The surface this nanobody covers on BH0679, a protein from Halalkalibacterium halodurans, is largely hydrophobic. Helices supply aromatic and aliphatic side chains, neighbouring strands add more, and loops bring several polar residues.

The target sequence: MGVTYQVEMNAAIETVFRYVSEEDLMREWQCGFMENIYFHKLEGMKRKGATFVQRIHNGRKVEEYAGEIIAFHRPSFYGVRLESDYLTMEIFYRLIETEAGGTIVHFECIPTFNNWYTKAIRPFLHQSLRTMGRKQLEALKACLEQQWQGMPLESRV

The starting nanobody: QVQLVESGGGVVQPGRSLRLSCAASGSISNIVMMGWYRQAPGKQRELVASIFVYTGKTNYADSVKGRFTISRDNSKNTMYLQMNSLKPEDTAVYYCYARTLRLFSLVSLTFDDYWGQGTQVTVSS

Predicted complex (target, then binder):
């Protein structure tokens, strides 16, 4: 049972793929995201099966989550699994190029609830995850559509 | 920032009833669970009853099952504890409790706990 959201972005598919899969670019739109620390030095490219610790600042402290890349097909499909004490989350980005040169992003996140407490509040969690997913994808869209110029004017007024 | 205000405590004889109320105010949209805890002198605070806001699912301590009923009025953001067939061992300060949930990311869940000031319930012959 997953949470899905779809949005069209005025950005090239290769650019969107980089922004969802590269840490430096993820930092530009994912609130609280700090870094992924990979367990093995992988020469070359990230790929399915790479594991890491994701560090996120939650407004109070830095939290660390076990992570794994579970899909990696440039430029159209990126997926990760993140684990916390409360849930396991699989997150997928499926990208489709439009005729106008933009990108449709199909976002999906699939929670697995790991304890009785999160199971008891599951409907609230699903509603909150839908809101958060939409918020994150709209932030990515805003980031990319502002970034297409490359450089902001000193005053954008 | 949730504020909780209890009312309805008092002194009653064994076998009688009381109804506790807890009014919640502030940032109440994030409340996922409310409940009642109690603390007798020299003892640790213990859960009496809880209710999950979205589902209405309830949970009770074994010592109060069948005697106490927790309920909530969503329109007034008020929770109640109906306490029937009171016993001397129910004597305690009763605290209203609320737990909020916030998400900072798709995996980062933060729970915060809020407590009322407490209301005394005394059951004596």
């Amino acid at each position: 049972m997953g949470v899905t959201y779809q949005v069209e972005m005025n950005a090239a598919i290769e650019t969107v793929f980089r922004y969802v899969s590269e840490e430096d670019l993820m930092r530009e739109w994912q609130c609280g995201f700090m870094e992924n620390i990979y367990f093995h030095k992988l020469e070359g490219m990230k790929r399915k099966g790479a594991t890491f610790v994701q560090r996120i600042h939650n407004g109070r402290k830095v939290e660390e989550y076990a992570g794994e890349i579970i899909a990696f097909h440039r430029p159209s499909f990126y997926g990760v699994r993140l684990e916390s004490d409360y849930l396991t989350m699989e997150i997928f980005y499926r990208l489709i190029e439009t005729e106008a040169g933009g990108t449709i992003v199909h976002f999906e996140c699939i929670p697995t609830f790991n304890n009785w407490y999160t199971k008891a509040i599951r409907p609230f969690l699903h509603q909150s995850l839908r809101t958060m997913g939409r918020k994150q994808l709209e932030a990515l869209k805003a980031c990319l559509e502002q970034q297409w110029q490359g450089m902001p004017l000193e005053s954008r007024v | 920032q949730v504020q909780l205000v209890e009312s309805g405590g008092g002194v009653v004889q064994p076998g009688r009833s009381l109804r506790l109320s807890c009014a919640a105010s502030g940032s109440i949209s994030n409340i996922v669970m409310m409940g009642w805890y109690r603390q007798a002198p020299g003892k640790q605070r213990e859960l009496v009853a809880s209710i999950f806001v979205y589902t209405g699912k309830t949970n009770y301590a074994d010592s109060v099952k069948g005697r106490f009923t927790i309920s909530r009025d969503n329109s007034k953001n008020t929770m109640y504890l109906q306490m029937n067939s009171l016993k001397p061992e129910d004597t305690a300060v009763y605290y209203c409790y609320a737990r909020t949930l916030r998400l900072f990311s798709l995996v980062s869940l933060t729970f915060d706990d809020y407590w009322g000031q407490g209301t005394q319930v005394t059951v004596s012959s």

Numbering is sequential along each chain and follows no antibody scheme. Every edit is made to the binder, always on the current lead, the best design so far. However plausible they look, the structures and binding effects here are computed, not measured.

Problem. In CDR3, R99 rests on target Y117, F104 on target N58, and F111 on target Y86, Y117 and I121. True or false: R99F/F104L/F111V would outperform the starting design in predicted binding.

Solution. False, it is predicted to underperform. The mutant cannot be placed reliably on the target, so there are no new contacts to explain the loss or single out an edit.

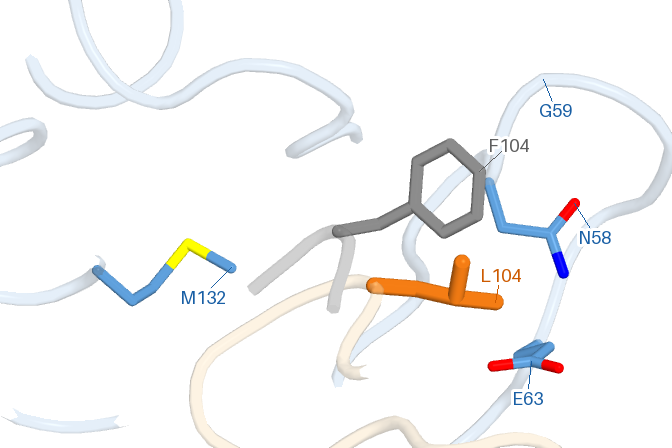
F104L, with the old side chain in gray, the new one in orange, and target N58, G59, E63 and M132 in blue. These views use one predicted model apiece and draw its polar contacts as dashes; the discussion ignores those that don't recur across predictions.

Problem. V107, in CDR3, lies against Y65, L82 and M89 on the target's strands. In your view, is V107N a gain or a loss for binding?

Solution. A predicted loss, and no dependable bound arrangement emerges. Asparagine probably pays to shed water from its amide and gets little back in this oily patch.

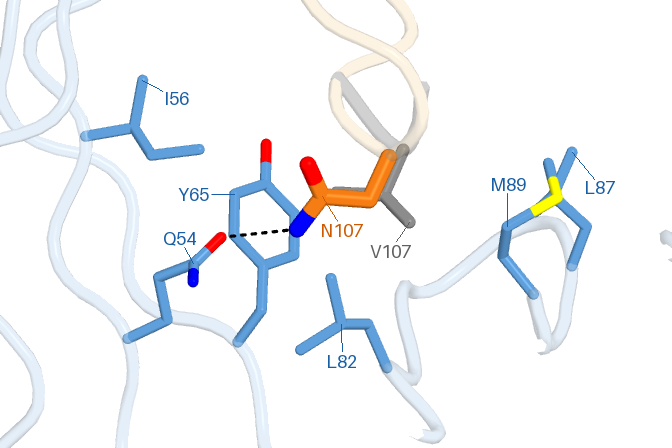
V107N among target Y65, L82, L87 and M89.

Problem. M33, in CDR1, only grazes target Y117, while L101, in CDR3, meets target F124 and L125. Would M33Q/L101M make the binder better?

Solution. Probably, yes: predicted binding improves, and this mutant becomes the current lead. Q33 settles against target Y117 and hydrogen bonds to it, while M101 keeps the leucine's partners. The new bond is a plausible cause, although neither edit is tested alone.

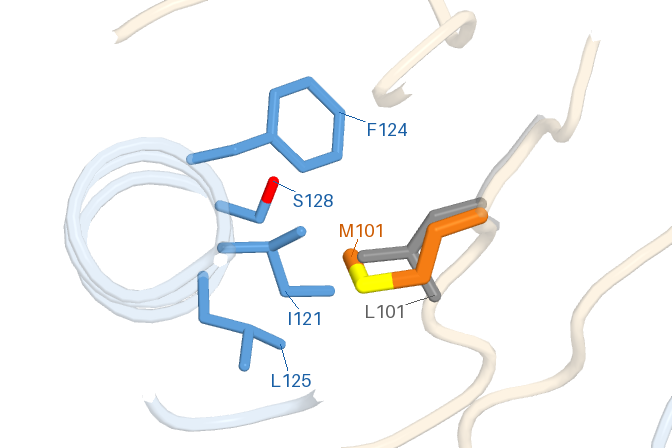
L101M beside target I121, F124, L125 and S128.

Problem. R99 touches target Y117, and V107 touches target Y65, L82 and M89. Should we consider R99N/V107L a downgrade from the current lead?

Solution. No, it is predicted to be essentially a lateral move, and is not kept. N99 hydrogen bonds to target Y117 and L107 retains the valine's partners, but binder S108 loses its hydrogen bond to target Y65. Gains and losses may cancel.

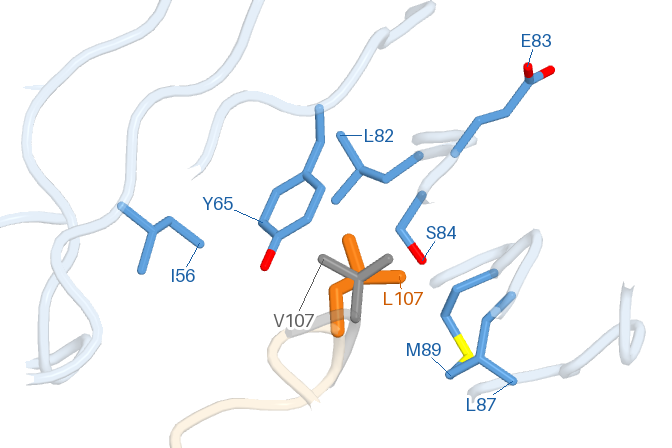
V107L among target Y65, L82, L87 and M89.

Problem. L106, in CDR3, reaches I91 and F107 on the target's strands and its helical M132 and Q136. True or false: L106Y would outperform the current lead.

Solution. False, the two are predicted to tie, so leucine stays. Y106 keeps most of those neighbours, trading target Q136 for G133, and binder R102 comes near the like charge of target R60. The site seems to accept a ring without rewarding it.

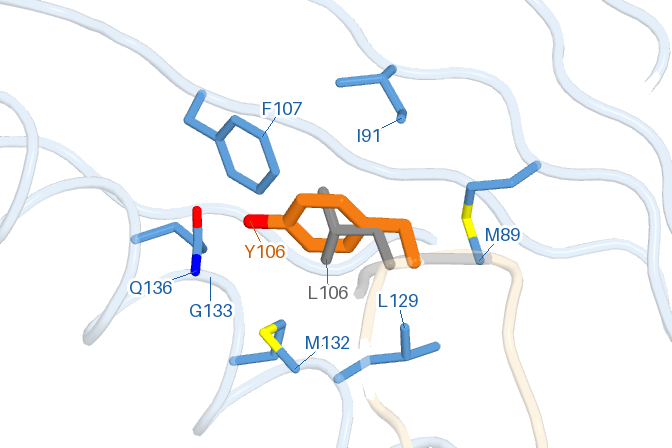
L106Y with target I91, F107, M132, G133 and Q136.

Problem. V107 still sits against target Y65, L82 and M89. Would you kindly say whether V107I is a gain or a loss for binding?

Solution. Seemingly a gain, as modelled, and I107 joins the current lead. It keeps target Y65 and L82, gives up M89, and reaches E83, S84 and L87. Isoleucine preserves valine's branching near the backbone and adds a carbon, which probably fills this patch better.

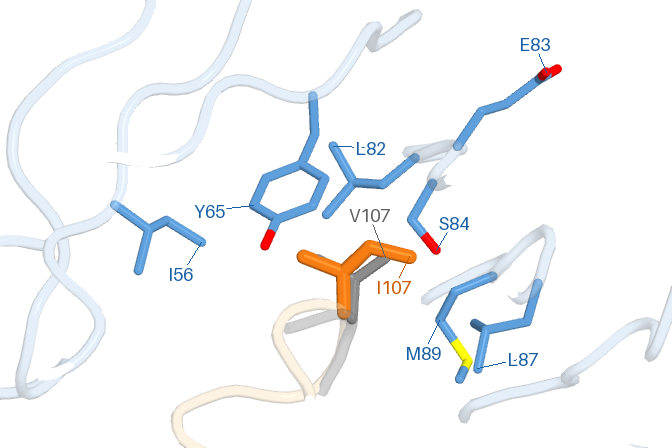
V107I among target Y65, L82, E83, S84 and L87.

Problem. In CDR3, M101 contacts target F124 and L125, S108 hydrogen bonds to target Y65, and D112 just brushes target R60. Would M101V/S108F/D112W make the binder better?

Solution. Probably not; the prediction looks worse. V101 keeps only target F124, F108 lies against target N58, E63 and Y65, and W112 leans on target R60. Losing the serine's hydrogen bond may matter, as may binder F111 leaving target I121, but the edits cannot be judged separately.

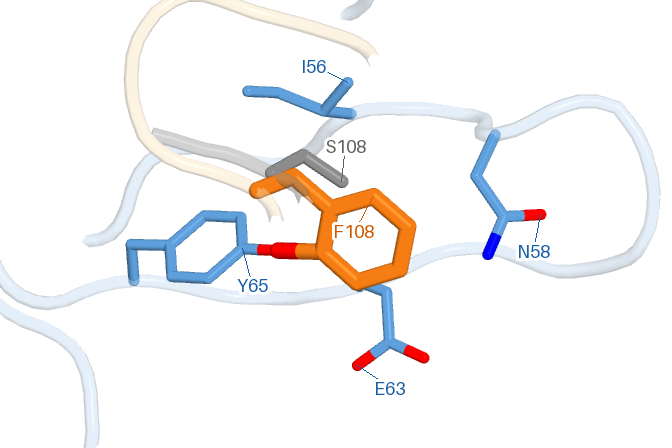
S108F beside target I56, N58, E63 and Y65.

Problem. S105, in CDR3, rests on target I56, and L106 on target I91, F107, M132 and Q136. We would like to know: is S105T/L106I a downgrade?

Solution. Yes, a predicted downgrade. T105 keeps target I56, while I106 loses target Q136 and adds M89, C109 and L129. These contacts do not explain the decline; perhaps adjacent side chains that branch near the backbone strain the loop.

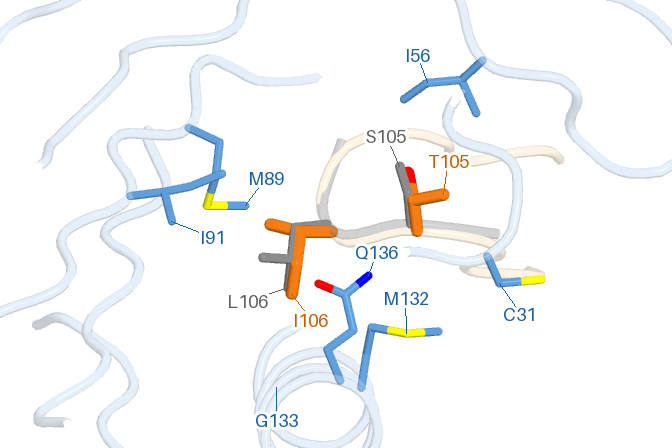
S105T/L106I with target I56, M89, I91, M132 and Q136.

Problem. F52, in CDR2, covers the target's helical Y117, A120 and I121, and I107 meets target Y65, L82, E83, S84 and L87. True or false: F52V/I107L would outperform the current lead.

Solution. False, it is predicted to underperform by a wide margin. V52 reaches only target A120, L107 falls back to target Y65, L82 and M89, and binder S108 switches its hydrogen bond from target Y65 to E63. Stripping the ring from the helix probably hurts, though both edits may contribute.

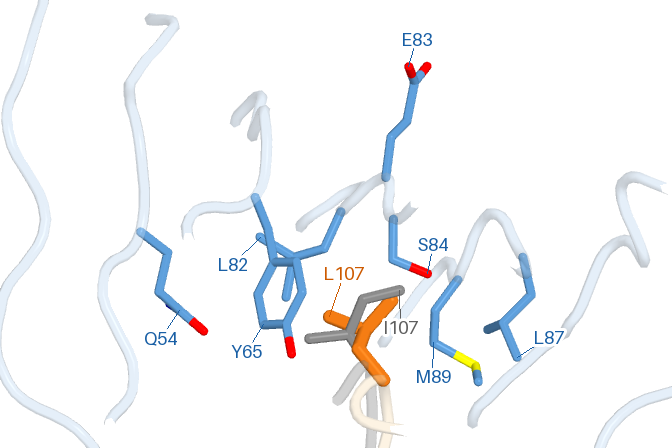
I107L among target Y65, L82, E83, S84, L87 and M89.

Problem. S105 touches target I56, while L109, also in CDR3, lies against target Y86, L87 and L125. Would you call S105Y/L109Y a gain or a loss for binding?

Solution. A loss, by the prediction. Y105 hydrogen bonds to target Q30 and touches its I56 and Q136, but Y109 holds only target L87, and binder F111 leaves target I121. The bulkier side chains may disturb more hydrophobic packing than the new bond repays.

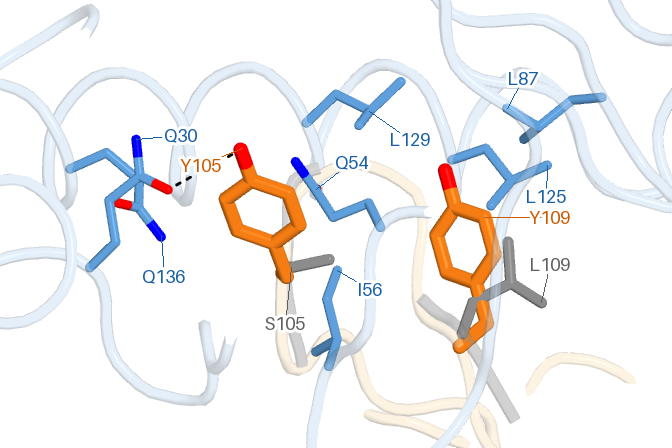
S105Y/L109Y with target Q30, I56, L87, L125 and Q136.

Problem. K57, in CDR2, has no consistent partner on the target. M101 contacts target F124 and L125, and F104 contacts target N58. Would K57I/M101A/F104V make the binder better?

Solution. Probably, yes: it is expected to bind better, and all three edits enter the current lead. I57 now rests on target A120, whose backbone gains a hydrogen bond from binder T55. A101 keeps target F124, and V104 keeps target N58. A closer fit of CDR2 on the helix may be responsible, but no edit is isolated.

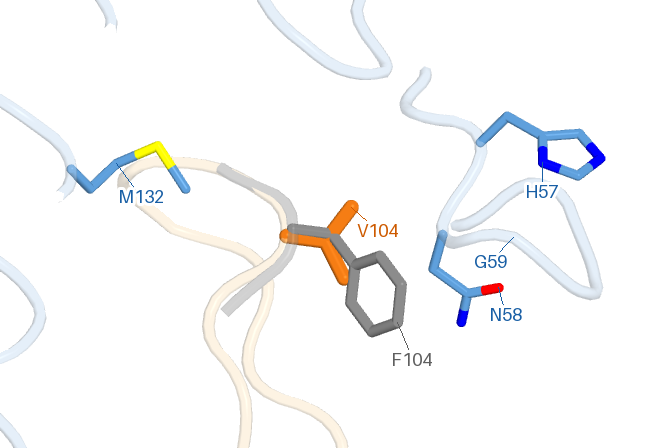
F104V beside target H57, N58, G59 and M132.

Problem. Y54, in CDR2, lies on target P123 and F124, and F111 on target Y86, Y117 and I121. Should Y54P/F111Y be considered a downgrade?

Solution. No, the computed result is a sideways step, and the current lead stands. P54 adds target I121. Y111 leaves target Y86 and I121 but keeps Y117 and makes a backbone hydrogen bond with target R60. Binder I107 and L109 gain backbone hydrogen bonds with target Y86, so polar contacts may offset the lost packing.

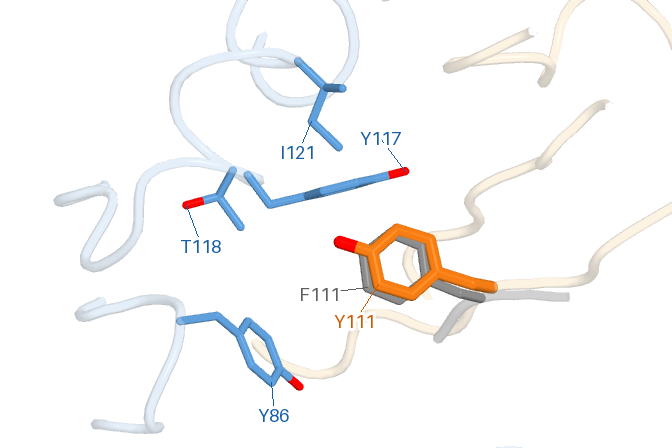
F111Y with target Y86, Y117, T118 and I121.

Problem. F52 spans target W116, Y117, A120 and I121, and S108 hydrogen bonds to target Y65. True or false: F52Q/S108G would outperform the current lead.

Solution. False, its predicted binding is far worse. Q52 only skims the helix, G108 hardly reaches target Y65, and binder T55 loses its hydrogen bond to target A120. Glutamine seems a poor substitute for a hydrophobic ring here, and glycine may also loosen CDR3.

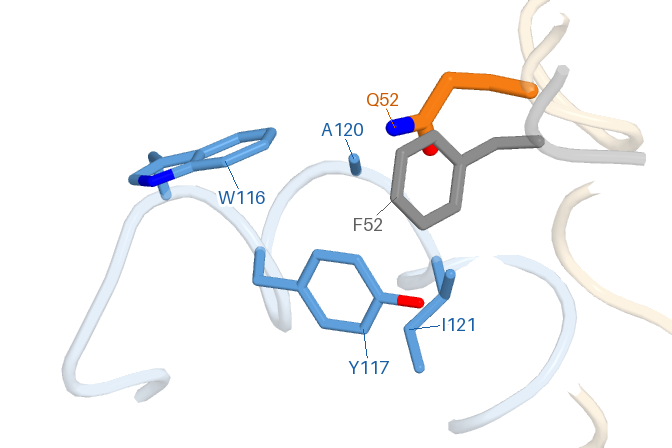
F52Q beside target W116, Y117, A120 and I121.

Problem. V104 leans on N58 in a target loop. Is V104P, in your view, a gain or a loss for binding?

Solution. Seemingly neither; the prediction is a wash, and valine stays. P104 still touches target N58, which suggests that either compact side chain serves and that CDR3 tolerates proline's rigid backbone here.

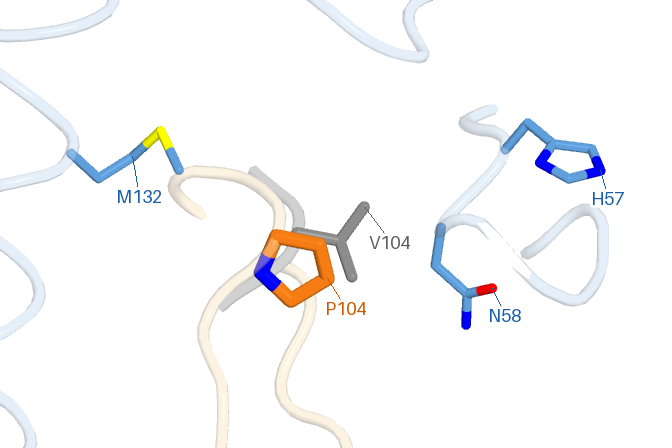
V104P near target H57, N58 and M132.

Problem. T110, in CDR3, also rests against target N58. Would T110K make the binder better?

Solution. Probably not; modelled binding looks unchanged, and the edit is dropped. K110 scarcely meets target N58 and forms no salt bridge, so the threonine's contact appears to contribute little.

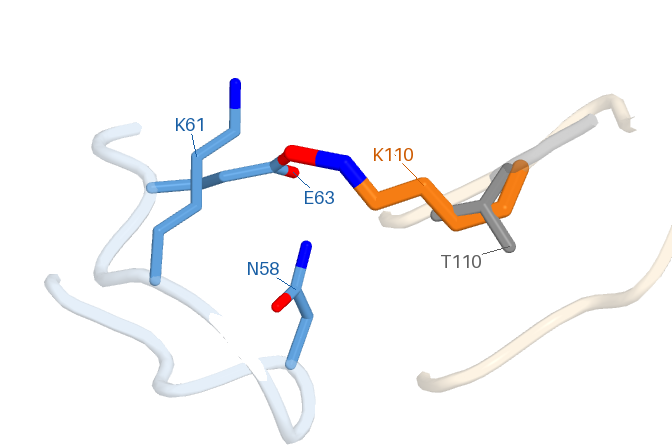
T110K near target N58, K61 and E63.

Problem. Y54 covers target P123 and F124. We would like to know: does Y54D count as a downgrade?

Solution. No, it is essentially a lateral move in the prediction, so tyrosine remains. D54 keeps target P123 and lets go of F124. The ring seems dispensable, perhaps because this position is open enough for a charge to stay hydrated.

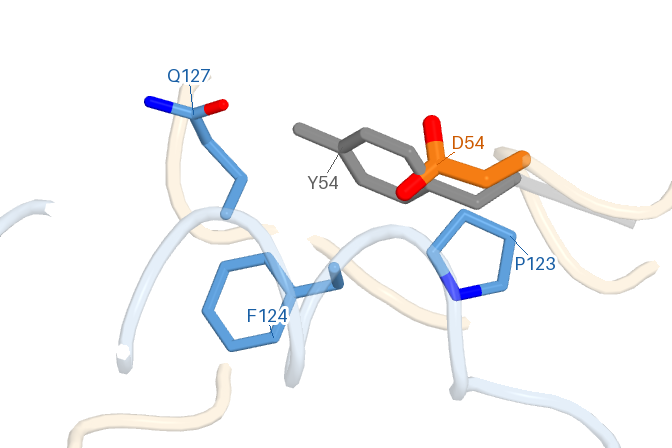
Y54D beside target P123, F124 and Q127.

Problem. F52 sits over target W116, Y117, A120 and I121. True or false: F52H would outperform the current lead.

Solution. False, it is predicted to fall far behind. H52 retains target Y117 and A120 but loses W116 and I121. This lone edit isolates the position: histidine is aromatic, yet apparently too small and polar. That reading also fits the large losses in the mutants carrying valine or glutamine here.

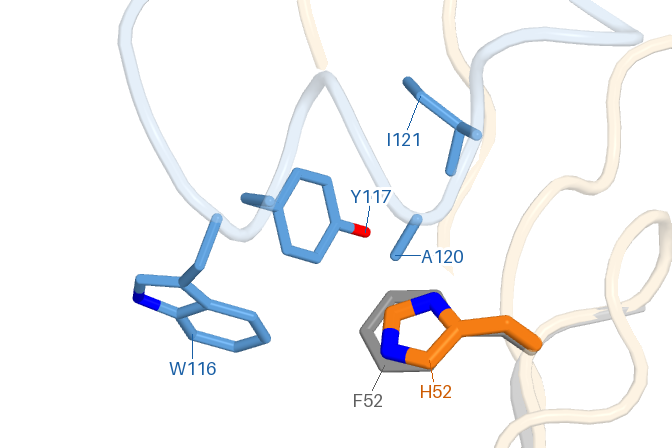
F52H beside target W116, Y117, A120 and I121.

The best design overall carries M33Q/K57I/L101A/F104V/V107I. It is predicted to bind far better than the starting nanobody, and its interface is modelled with confidence.

Its sequence: QVQLVESGGGVVQPGRSLRLSCAASGSISNIVQMGWYRQAPGKQRELVASIFVYTGITNYADSVKGRFTISRDNSKNTMYLQMNSLKPEDTAVYYCYARTARLVSLISLTFDDYWGQGTQVTVSS

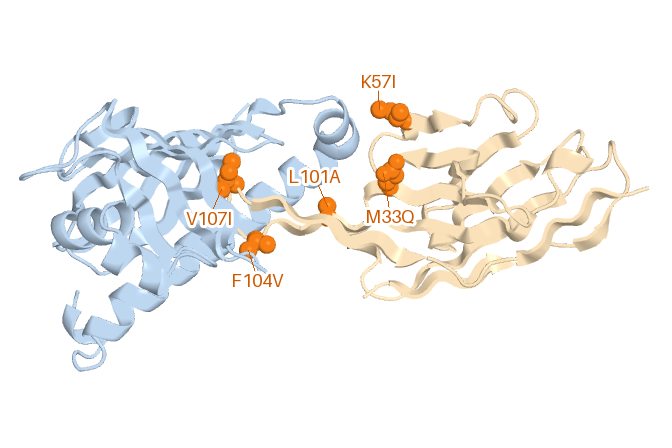
The whole final complex, with the target in pale blue, the binder in pale orange, and side chains that differ from the start as orange spheres.

What, then, does this target want from a binder? The predictions favor hydrophobic side chains of the proper shape at two places. Binder position 52 is best served by phenylalanine, spread over target W116, Y117, A120 and I121. Binder position 107 prefers isoleucine against target Y65, L82 and their neighbours; valine does less well, and leucine, tried only alongside other edits, shows no advantage.

Around these anchors, the favored design has hydrogen bonds from Q33 to target Y117, from T55 to the backbone of target A120, and from S108 to target Y65, with nonpolar packing from binder I57, L106, L109 and F111. Their individual worth is less certain, because the evidence comes mostly from combined edits. Binder positions 54, 104 and 110 tolerate the single edits tried, 106 accepts tyrosine, and 101 can be as small as alanine.

The predictions argue against a smaller or more polar residue at binder position 52 and a polar one such as asparagine at 107. They also advise caution in adding bulk at several CDR3 positions at once, where new contacts can come at the expense of existing ones.